# Designing a minibinder for a Cellvibrio protein

The target is the periplasmic metal-binding protein-related protein from Cellvibrio, possibly one domain of it.

Target sequence: MTTLLVKNMTCGSCARHITQAVKALDPDAQLTIDIPARKVSIDSTQPVGDLVKAIEAVDYEVAVASE

Starting binder: SSSDDEAYEKLMTKVIKKAKKKIKKKAKAKGLSKDEILKKIVKLIVIIQTKIEKIWKKLGNAEDAADAIIDDTIDNYDF

Backbone model:
Amino acid sequence: MTTLLVKNMTCGSCARHITQAVKALDPDAQLTIDIPARKVSIDSTQPVGDLVKAIEAVDYEVAVASE
Amino acid sequence: SSSDDEAYEKLMTKVIKKAKKKIKKKAKAKGLSKDEILKKIVKLIVIIQTKIEKIWKKLGNAEDAADAIIDDTIDNYDF
Repeated sequence: MTTLLVKNMTCGSCARHITQAVKALDPDAQLTIDIPARKVSIDSTQPVGDLVKAIEAVDYEVAVASE
Repeated sequence: SSSDDEAYEKLMTKVIKKAKKKIKKKAKAKGLSKDEILKKIVKLIVIIQTKIEKIWKKLGNAEDAADAIIDDTIDNYDF
């Protein structure tokens, strides 16, 4: 389980694009998205770095949650 | 409905897996790096998913069009 902060995720369309990007990398990934908190929790076997790169590839700013 | 959502998810899983293999093959043939390949996979698959979603919303099914959408999108992309 990886939790990411996605700074510019402000709406449902943003959440759908982020979901699409993660699923493009890992179609079996499970996501929980909290738009007010700007948090995306991802259950995937992919390295965190690749998940971040996938989300950045669709023009979102990502930070790894410190805790 | 719940059964329509399940059929859509199964189709999208198949589409992603098939497209990913084709994109990797073409990108490796062009000598792209691992990071460039990852970016091409993500960009192209999001485009393919969007096209399939539009057909699904219009017709309630996209299985007949999926392979053509995958091939057309990837074959016309300039790696």

All structures and binding effects here are predicted by computation, and none has been measured.

## Round 1

What do p.Lys43Arg and p.Ile45Thr do in the binder's second helix?

Result: The pair is predicted to bind much more tightly and becomes the reference, the design that subsequent substitutions build on and are compared with. Lys43 only grazed target Ala57, whereas Arg43 hydrogen-bonds to its backbone. Thr45 keeps isoleucine's contact with target Ala24, and binder Glu53 gains a salt bridge to target Arg16. Arginine's extra hydrogen-bond donors may help, but neither substitution is tested alone.

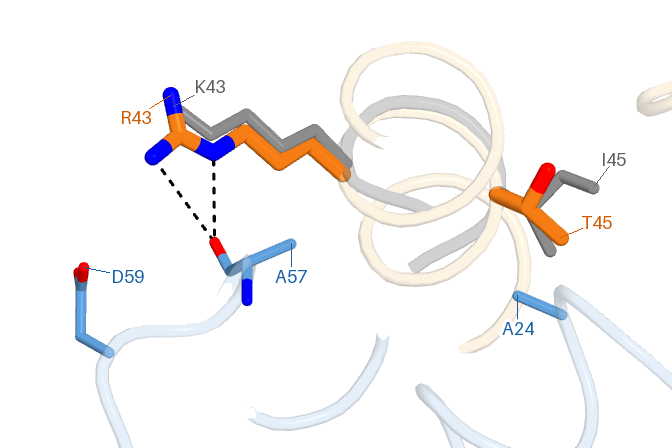
Substitutions p.Lys43Arg and p.Ile45Thr, old side chains gray and new orange, with target Ala24, Ala57 and Asp59 in blue. The close-ups each come from a single predicted structure, whose polar contacts are dashed; the text goes by what most predictions agree on, which may be fewer bonds.

## Round 2

How does the first helix take two aromatic rings, p.Ile16Tyr and p.Lys17Tyr?

Result: The calculation strongly disfavors them. Ile16 lay against target Lys23, Ala24 and Pro27; Tyr16 hydrogen-bonds to the Ala24 backbone but loses Lys23. Tyr17 only brushes Pro27, where lysine had rested. The rings may be too bulky here.

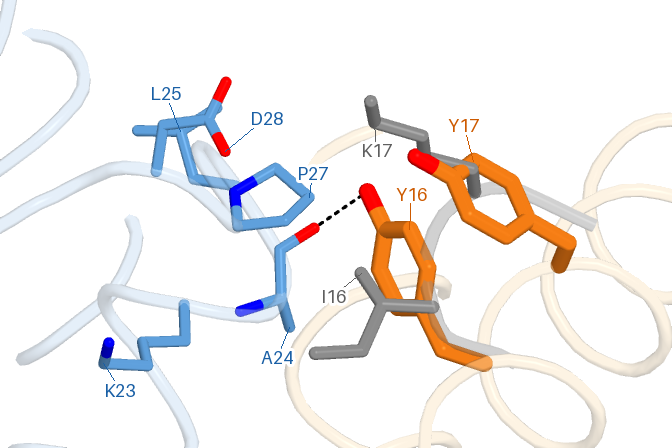
Substitutions p.Ile16Tyr and p.Lys17Tyr beside target Lys23, Ala24 and Pro27.

## Round 3

What if p.Thr45Ile restores the second helix's isoleucine, alongside p.Gln49Thr?

Result: Predicted binding is weaker. Binder positions 45 and 49 still meet target Ala24 and Gln20, respectively, while binder Ile16 loses Ala24. With other contacts gained, no clear explanation emerges.

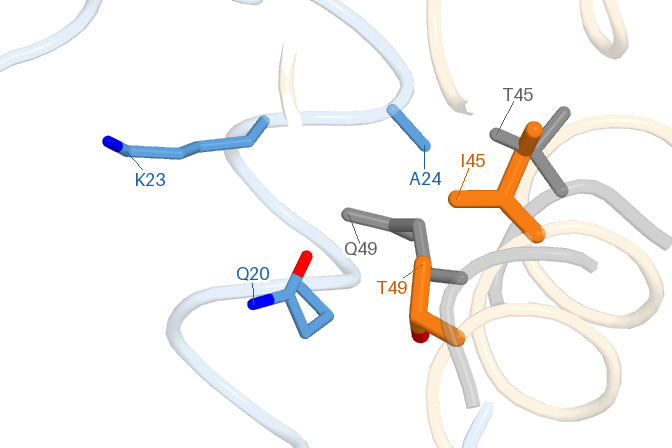
Substitutions p.Thr45Ile and p.Gln49Thr with target Gln20, Lys23 and Ala24.

## Round 4

What follows when two first-helix lysines turn hydrophobic through p.Lys17Leu and p.Lys20Trp?

Result: This is predicted to be very damaging. Leu17 gives up target Pro27, and position 20's hydrogen bond shifts from the backbone of target Leu25 to that of Ala24. Binder Leu38 also loses Leu25, suggesting that the disturbance reaches the second helix.

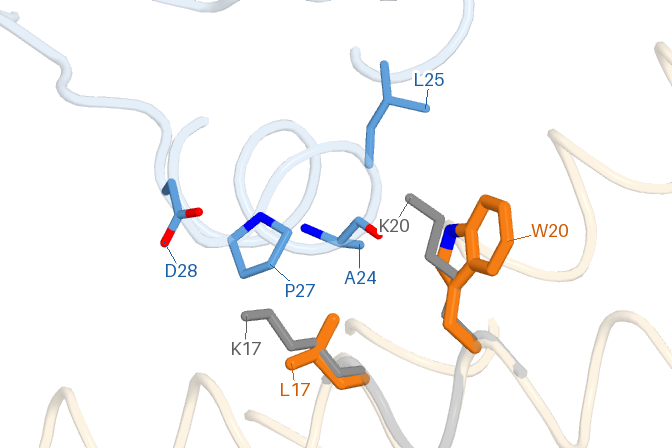
Substitutions p.Lys17Leu and p.Lys20Trp near target Ala24, Leu25 and Pro27.

## Round 5

How do p.Glu9Ala in the first helix and p.Gln49Tyr in the second fare?

Result: They are heavily disfavored by the calculation. Position 9 makes no lasting contact either way, and Tyr49 retains target Gln20. Binder Val46 loses target Ala21, perhaps because the nearby ring changes how the helix sits.

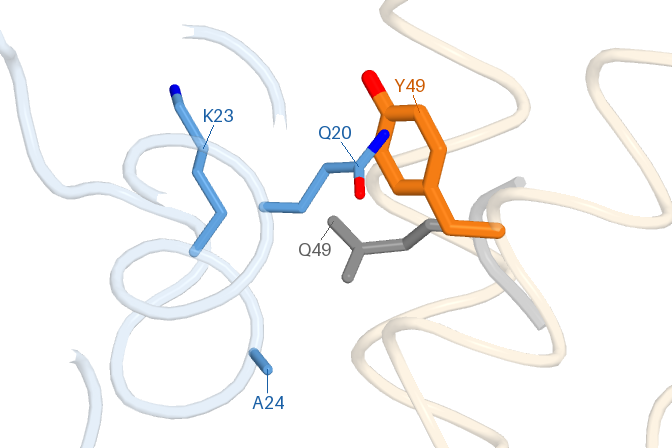
Substitution p.Gln49Tyr beside target Gln20, Lys23 and Ala24.

## Round 6

What happens when p.Asp35Ala and p.Leu38Glu move a negative charge along the second helix?

Result: The design is predicted to bind far more weakly. Ala35 cannot keep the salt bridge to target Lys53. Leu38 nestled against target Leu25, Asp50 and Lys53, whereas Glu38 brings its charge close to Asp50, which probably repels it.

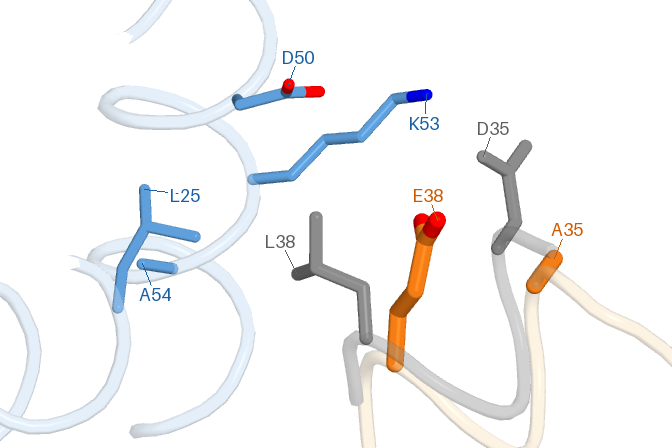
Substitutions p.Asp35Ala and p.Leu38Glu with target Leu25, Asp50 and Lys53.

## Round 7

What comes of p.Glu9Leu and p.Ile16His in the first helix?

Result: The calculation strongly disfavors the pair and cannot place the binder reliably. Glu9 had no stable contact, so replacing Ile16 with a more polar ring beside target Ala24 and Pro27 is the likelier cause, though unproven.

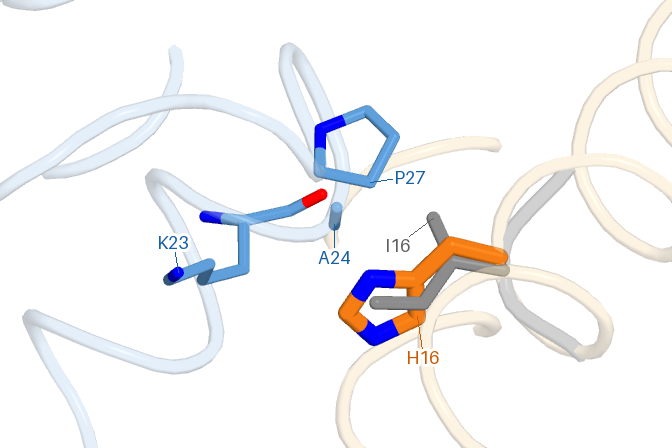
Substitution p.Ile16His laid onto the reference pose, with target Lys23, Ala24 and Pro27.

## Round 8

How about p.Lys20Met in the first helix with p.Leu38Asn in the second?

Result: Much weaker binding is predicted. Met20 lacks lysine's hydrogen bond to the target Leu25 backbone, and Asn38 holds none of leucine's contacts. A short, polar amide is probably a poor partner for Leu25.

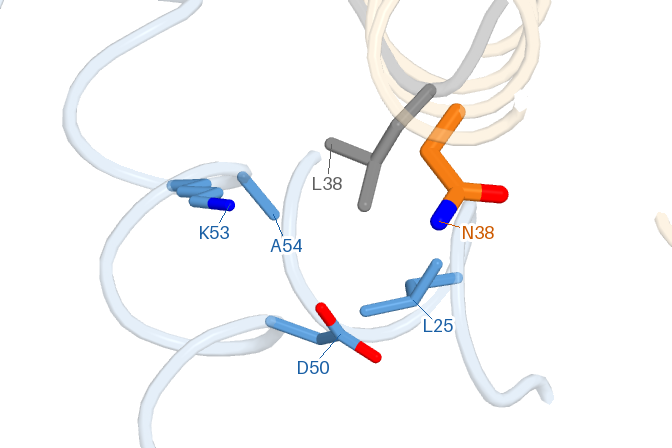
Substitution p.Leu38Asn near target Leu25, Asp50 and Lys53.

## Round 9

Do the conservative substitutions p.Glu9Asp and p.Leu38Ile make a difference?

Result: They are predicted to be tolerated, with little change, and the reference stays. Binder position 9 remains without a lasting contact. Ile38 loses target Leu25 but keeps Asp50 and Lys53, so another branched hydrocarbon appears adequate.

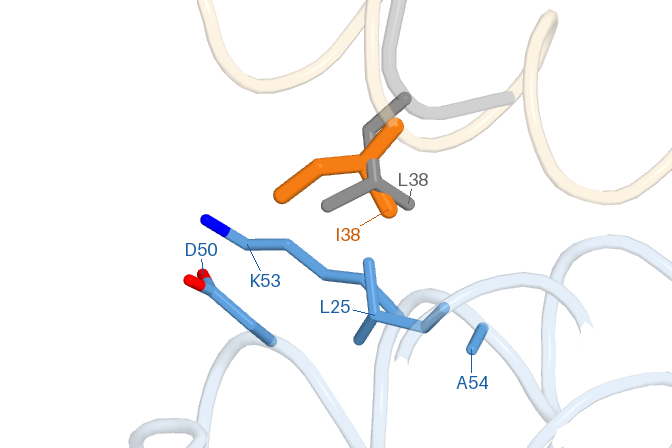
Substitution p.Leu38Ile beside target Leu25, Asp50 and Lys53.

## Round 10

What about exchanging one hydrophobic residue for another in each helix, with p.Ile16Leu and p.Leu38Met?

Result: The exchange is predicted to be damaging. Leu16 loses target Lys23, and Met38 retains only target Lys53. Several neighboring contacts rearrange too, suggesting that shape matters as well as hydrophobicity.

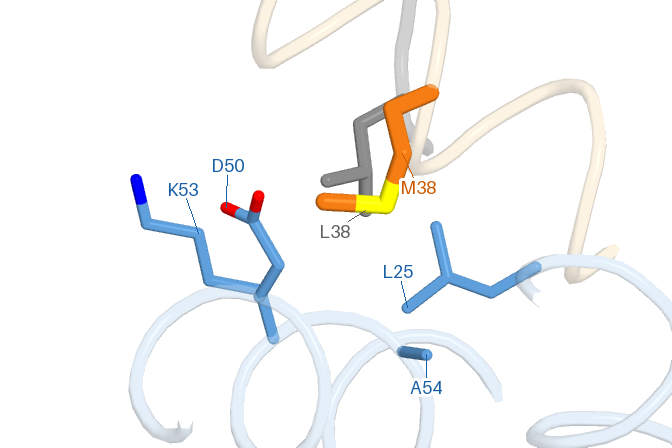
Substitution p.Leu38Met with target Leu25, Asp50 and Lys53.

## Round 11

How does the second helix respond to p.Asp35Trp and p.Glu53Gly?

Result: This variant is disfavored by the calculation. Trp35 leans on target Lys53 without aspartate's charge pairing, and binder Gly53 loses the salt bridge to target Arg16. Either loss could contribute, as could glycine's low helix propensity.

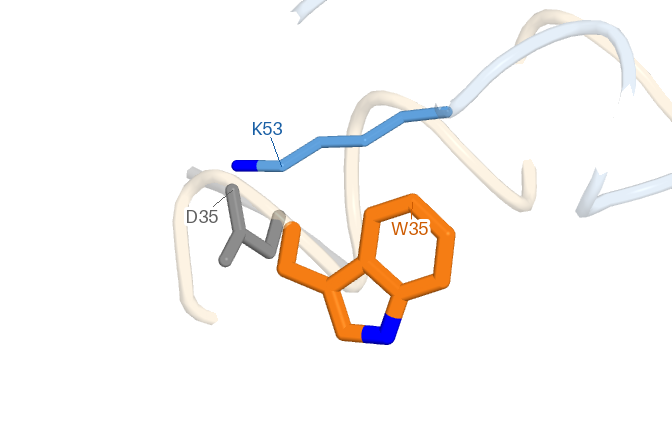
Substitution p.Asp35Trp next to target Lys53.

## Round 12

What is the effect of p.Ile16Phe together with p.Gln49Glu?

Result: It is predicted to be severely damaging. Binder Ile16 had covered target Lys23, Ala24 and Pro27, and Gln49 had met target Gln20. The variant has no dependable modelled position, so its contacts cannot tell us whether bulk or charge is responsible.

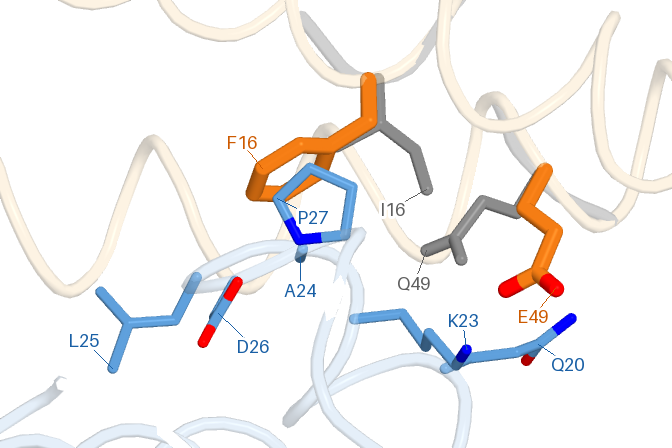
Substitutions p.Ile16Phe and p.Gln49Glu laid onto the reference pose, with target Gln20, Ala24 and Pro27.

## Round 13

Where do p.Lys17Glu in the first helix and p.Val42Met in the second lead?

Result: Predicted binding is far weaker, and the binder's placement is uncertain. Lys17 had rested on target Pro27, and Val42 among target Ala21, Ala54 and Ala57. Methionine may overfill that space, although the charge reversal could also matter.

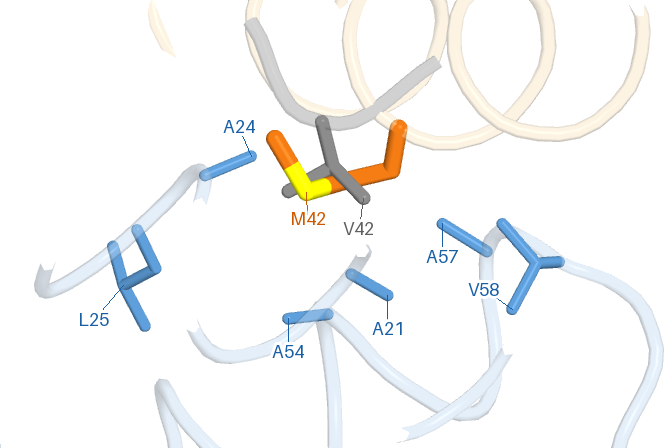
Substitution p.Val42Met with target Ala21, Ala54 and Ala57.

## Round 14

What happens on replacing a lysine in each helix, with p.Lys20Ser and p.Lys39Arg?

Result: The pair is predicted to be advantageous, and both enter the reference. Ser20 drops the hydrogen bond to the target Leu25 backbone, while Arg39, like lysine, only skims target Ala57. These contacts do not explain the gain, but they suggest that the bond is dispensable.

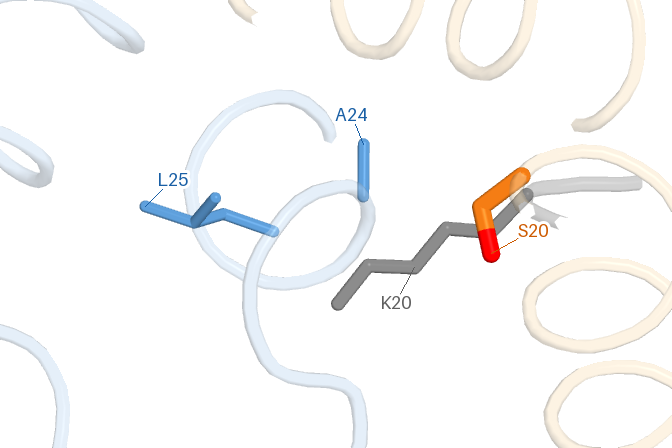
Substitution p.Lys20Ser near target Ala24 and Leu25.

## Round 15

How do the second-helix neighbors p.Thr45Ile and p.Val46Gln compare with this reference?

Result: The calculation strongly disfavors them. Ile45 keeps target Ala24, but Gln46 trades valine's contacts with target Gln20 and Ala21 for Val58. A longer, polar side chain may fit poorly where compact valine sat.

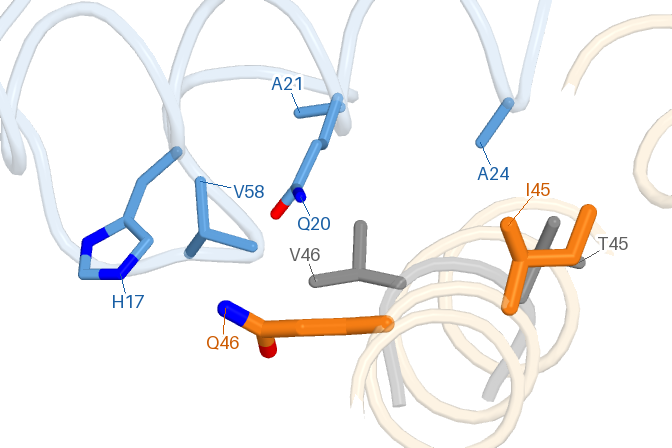
Substitutions p.Thr45Ile and p.Val46Gln with target Gln20, Ala21, Ala24 and Val58.

## Round 16

What do p.Thr13Ile in the first helix and p.Gln49Lys in the second bring?

Result: The variant is predicted to bind much more weakly. Thr13 had touched target Pro27, and Gln49 target Gln20. No trustworthy arrangement of the new complex emerges, leaving the cause open.

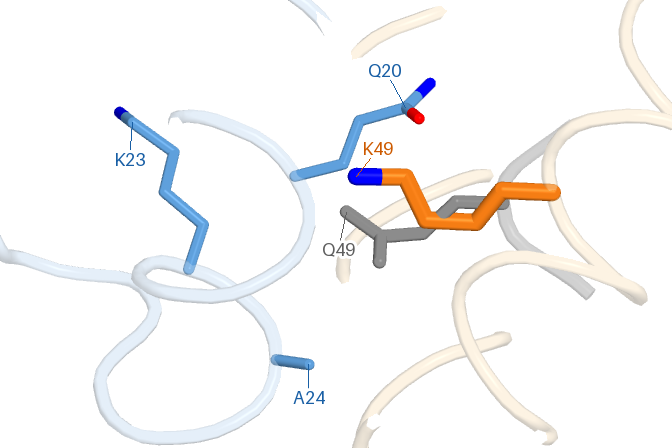
Substitution p.Gln49Lys with target Gln20, Lys23 and Ala24.

## Round 17

What if p.Leu38Ala shrinks one second-helix side chain while p.Val42Ile enlarges another?

Result: The trade is predicted to be damaging. Ile42 adds target Ala24 and Leu25 to valine's contacts, but Ala38 loses all of leucine's, and binder Asp35 no longer pairs with target Lys53. Those losses plausibly outweigh the added packing.

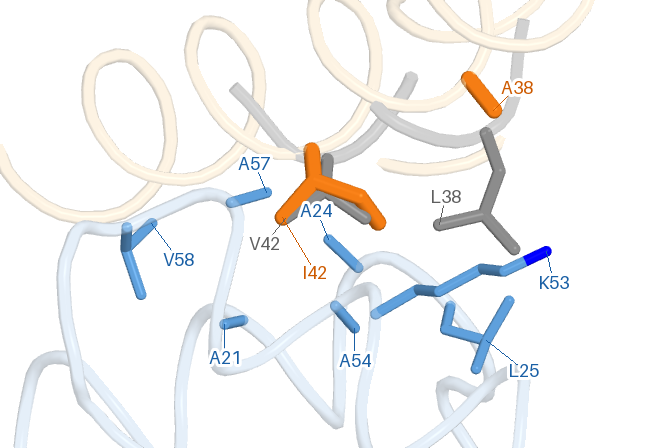
Substitutions p.Leu38Ala and p.Val42Ile near target Ala21, Ala24, Leu25 and Lys53.

## Round 18

How does p.Ile16Phe fare when its partner is p.Gln49Thr?

Result: Weaker binding is predicted. Binder Phe16 keeps isoleucine's contacts and also reaches target Gln20, which the shorter Thr49 now hardly meets. A broader footprint at one position need not improve the whole design.

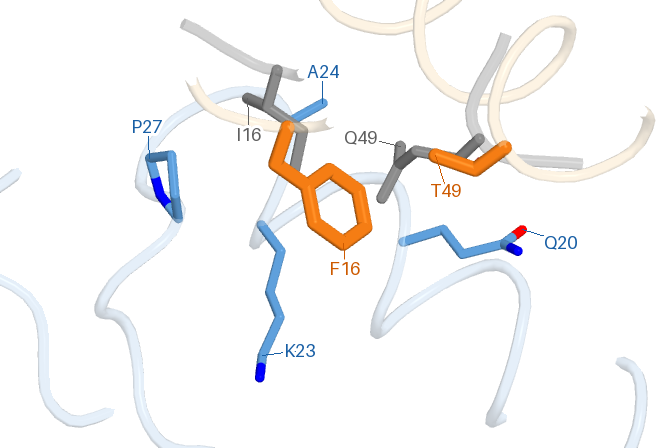
Substitutions p.Ile16Phe and p.Gln49Thr beside target Gln20, Lys23, Ala24 and Pro27.

## Round 19

What follows from the reversion p.Arg39Lys with p.Ile41Val, both in the second helix?

Result: They are predicted to be tolerated, faring about the same, and are not carried forward. Lys39 rests more fully on target Ala57, while Val41, like isoleucine, only grazes target Ala24. This hints that Ser20 mattered more than Arg39 in round 14, without isolating it.

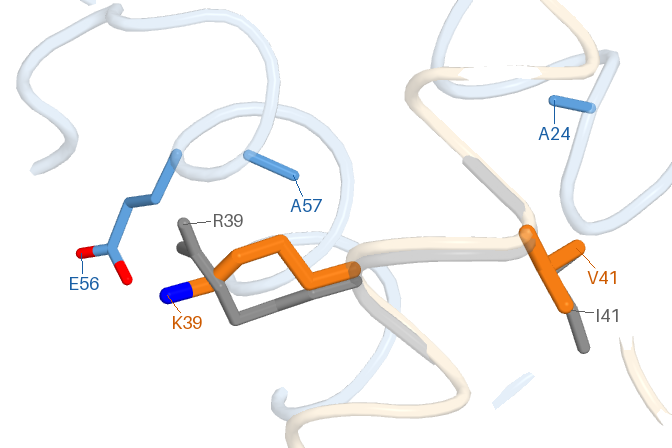
Substitutions p.Arg39Lys and p.Ile41Val with target Ala24, Glu56 and Ala57.

## What this target wants from a binder

The best design comes from round 14. It carries p.Lys20Ser, p.Lys39Arg, p.Lys43Arg and p.Ile45Thr, has a confidently modelled interface, and is predicted to bind much more tightly than the start.

Final binder: SSSDDEAYEKLMTKVIKKASKKIKKKAKAKGLSKDEILRKIVRLTVIIQTKIEKIWKKLGNAEDAADAIIDDTIDNYDF

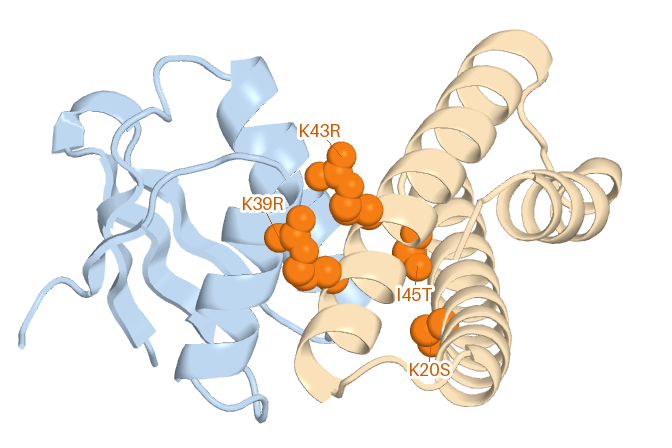
The final complex, target pale blue and binder pale orange, with side chains that differ from the start as orange spheres.

The predictions favor compact, branched hydrophobic side chains against this alanine-rich surface. Binder Ile16 covers target Lys23, Ala24 and Pro27; Val42 sits among target Ala21, Ala54 and Ala57; and Val46 meets target Gln20 and Ala21. Binder Leu38 lies against target Leu25, Asp50 and Lys53, with isoleucine tolerated in its place.

Around this core, they favor complementary polar residues. Binder Asp35 pairs with target Lys53, and Arg43 hydrogen-bonds to the target Ala57 backbone and forms a salt bridge with target Asp59. Binder Gln49 rests against target Gln20, to which binder Thr50 hydrogen-bonds. Binder Thr45 meets target Ala24, while Thr13 and Lys17 touch target Pro27. Binder position 20 can be small and make no contact.

The calculation disfavors designs with rings at binder position 16, short polar or acidic residues or alanine at 38, longer side chains at 42 or 46, or replacements for Lys17, Asp35 or Gln49. Because every substitution came with a partner, these preferences for individual positions remain inferences.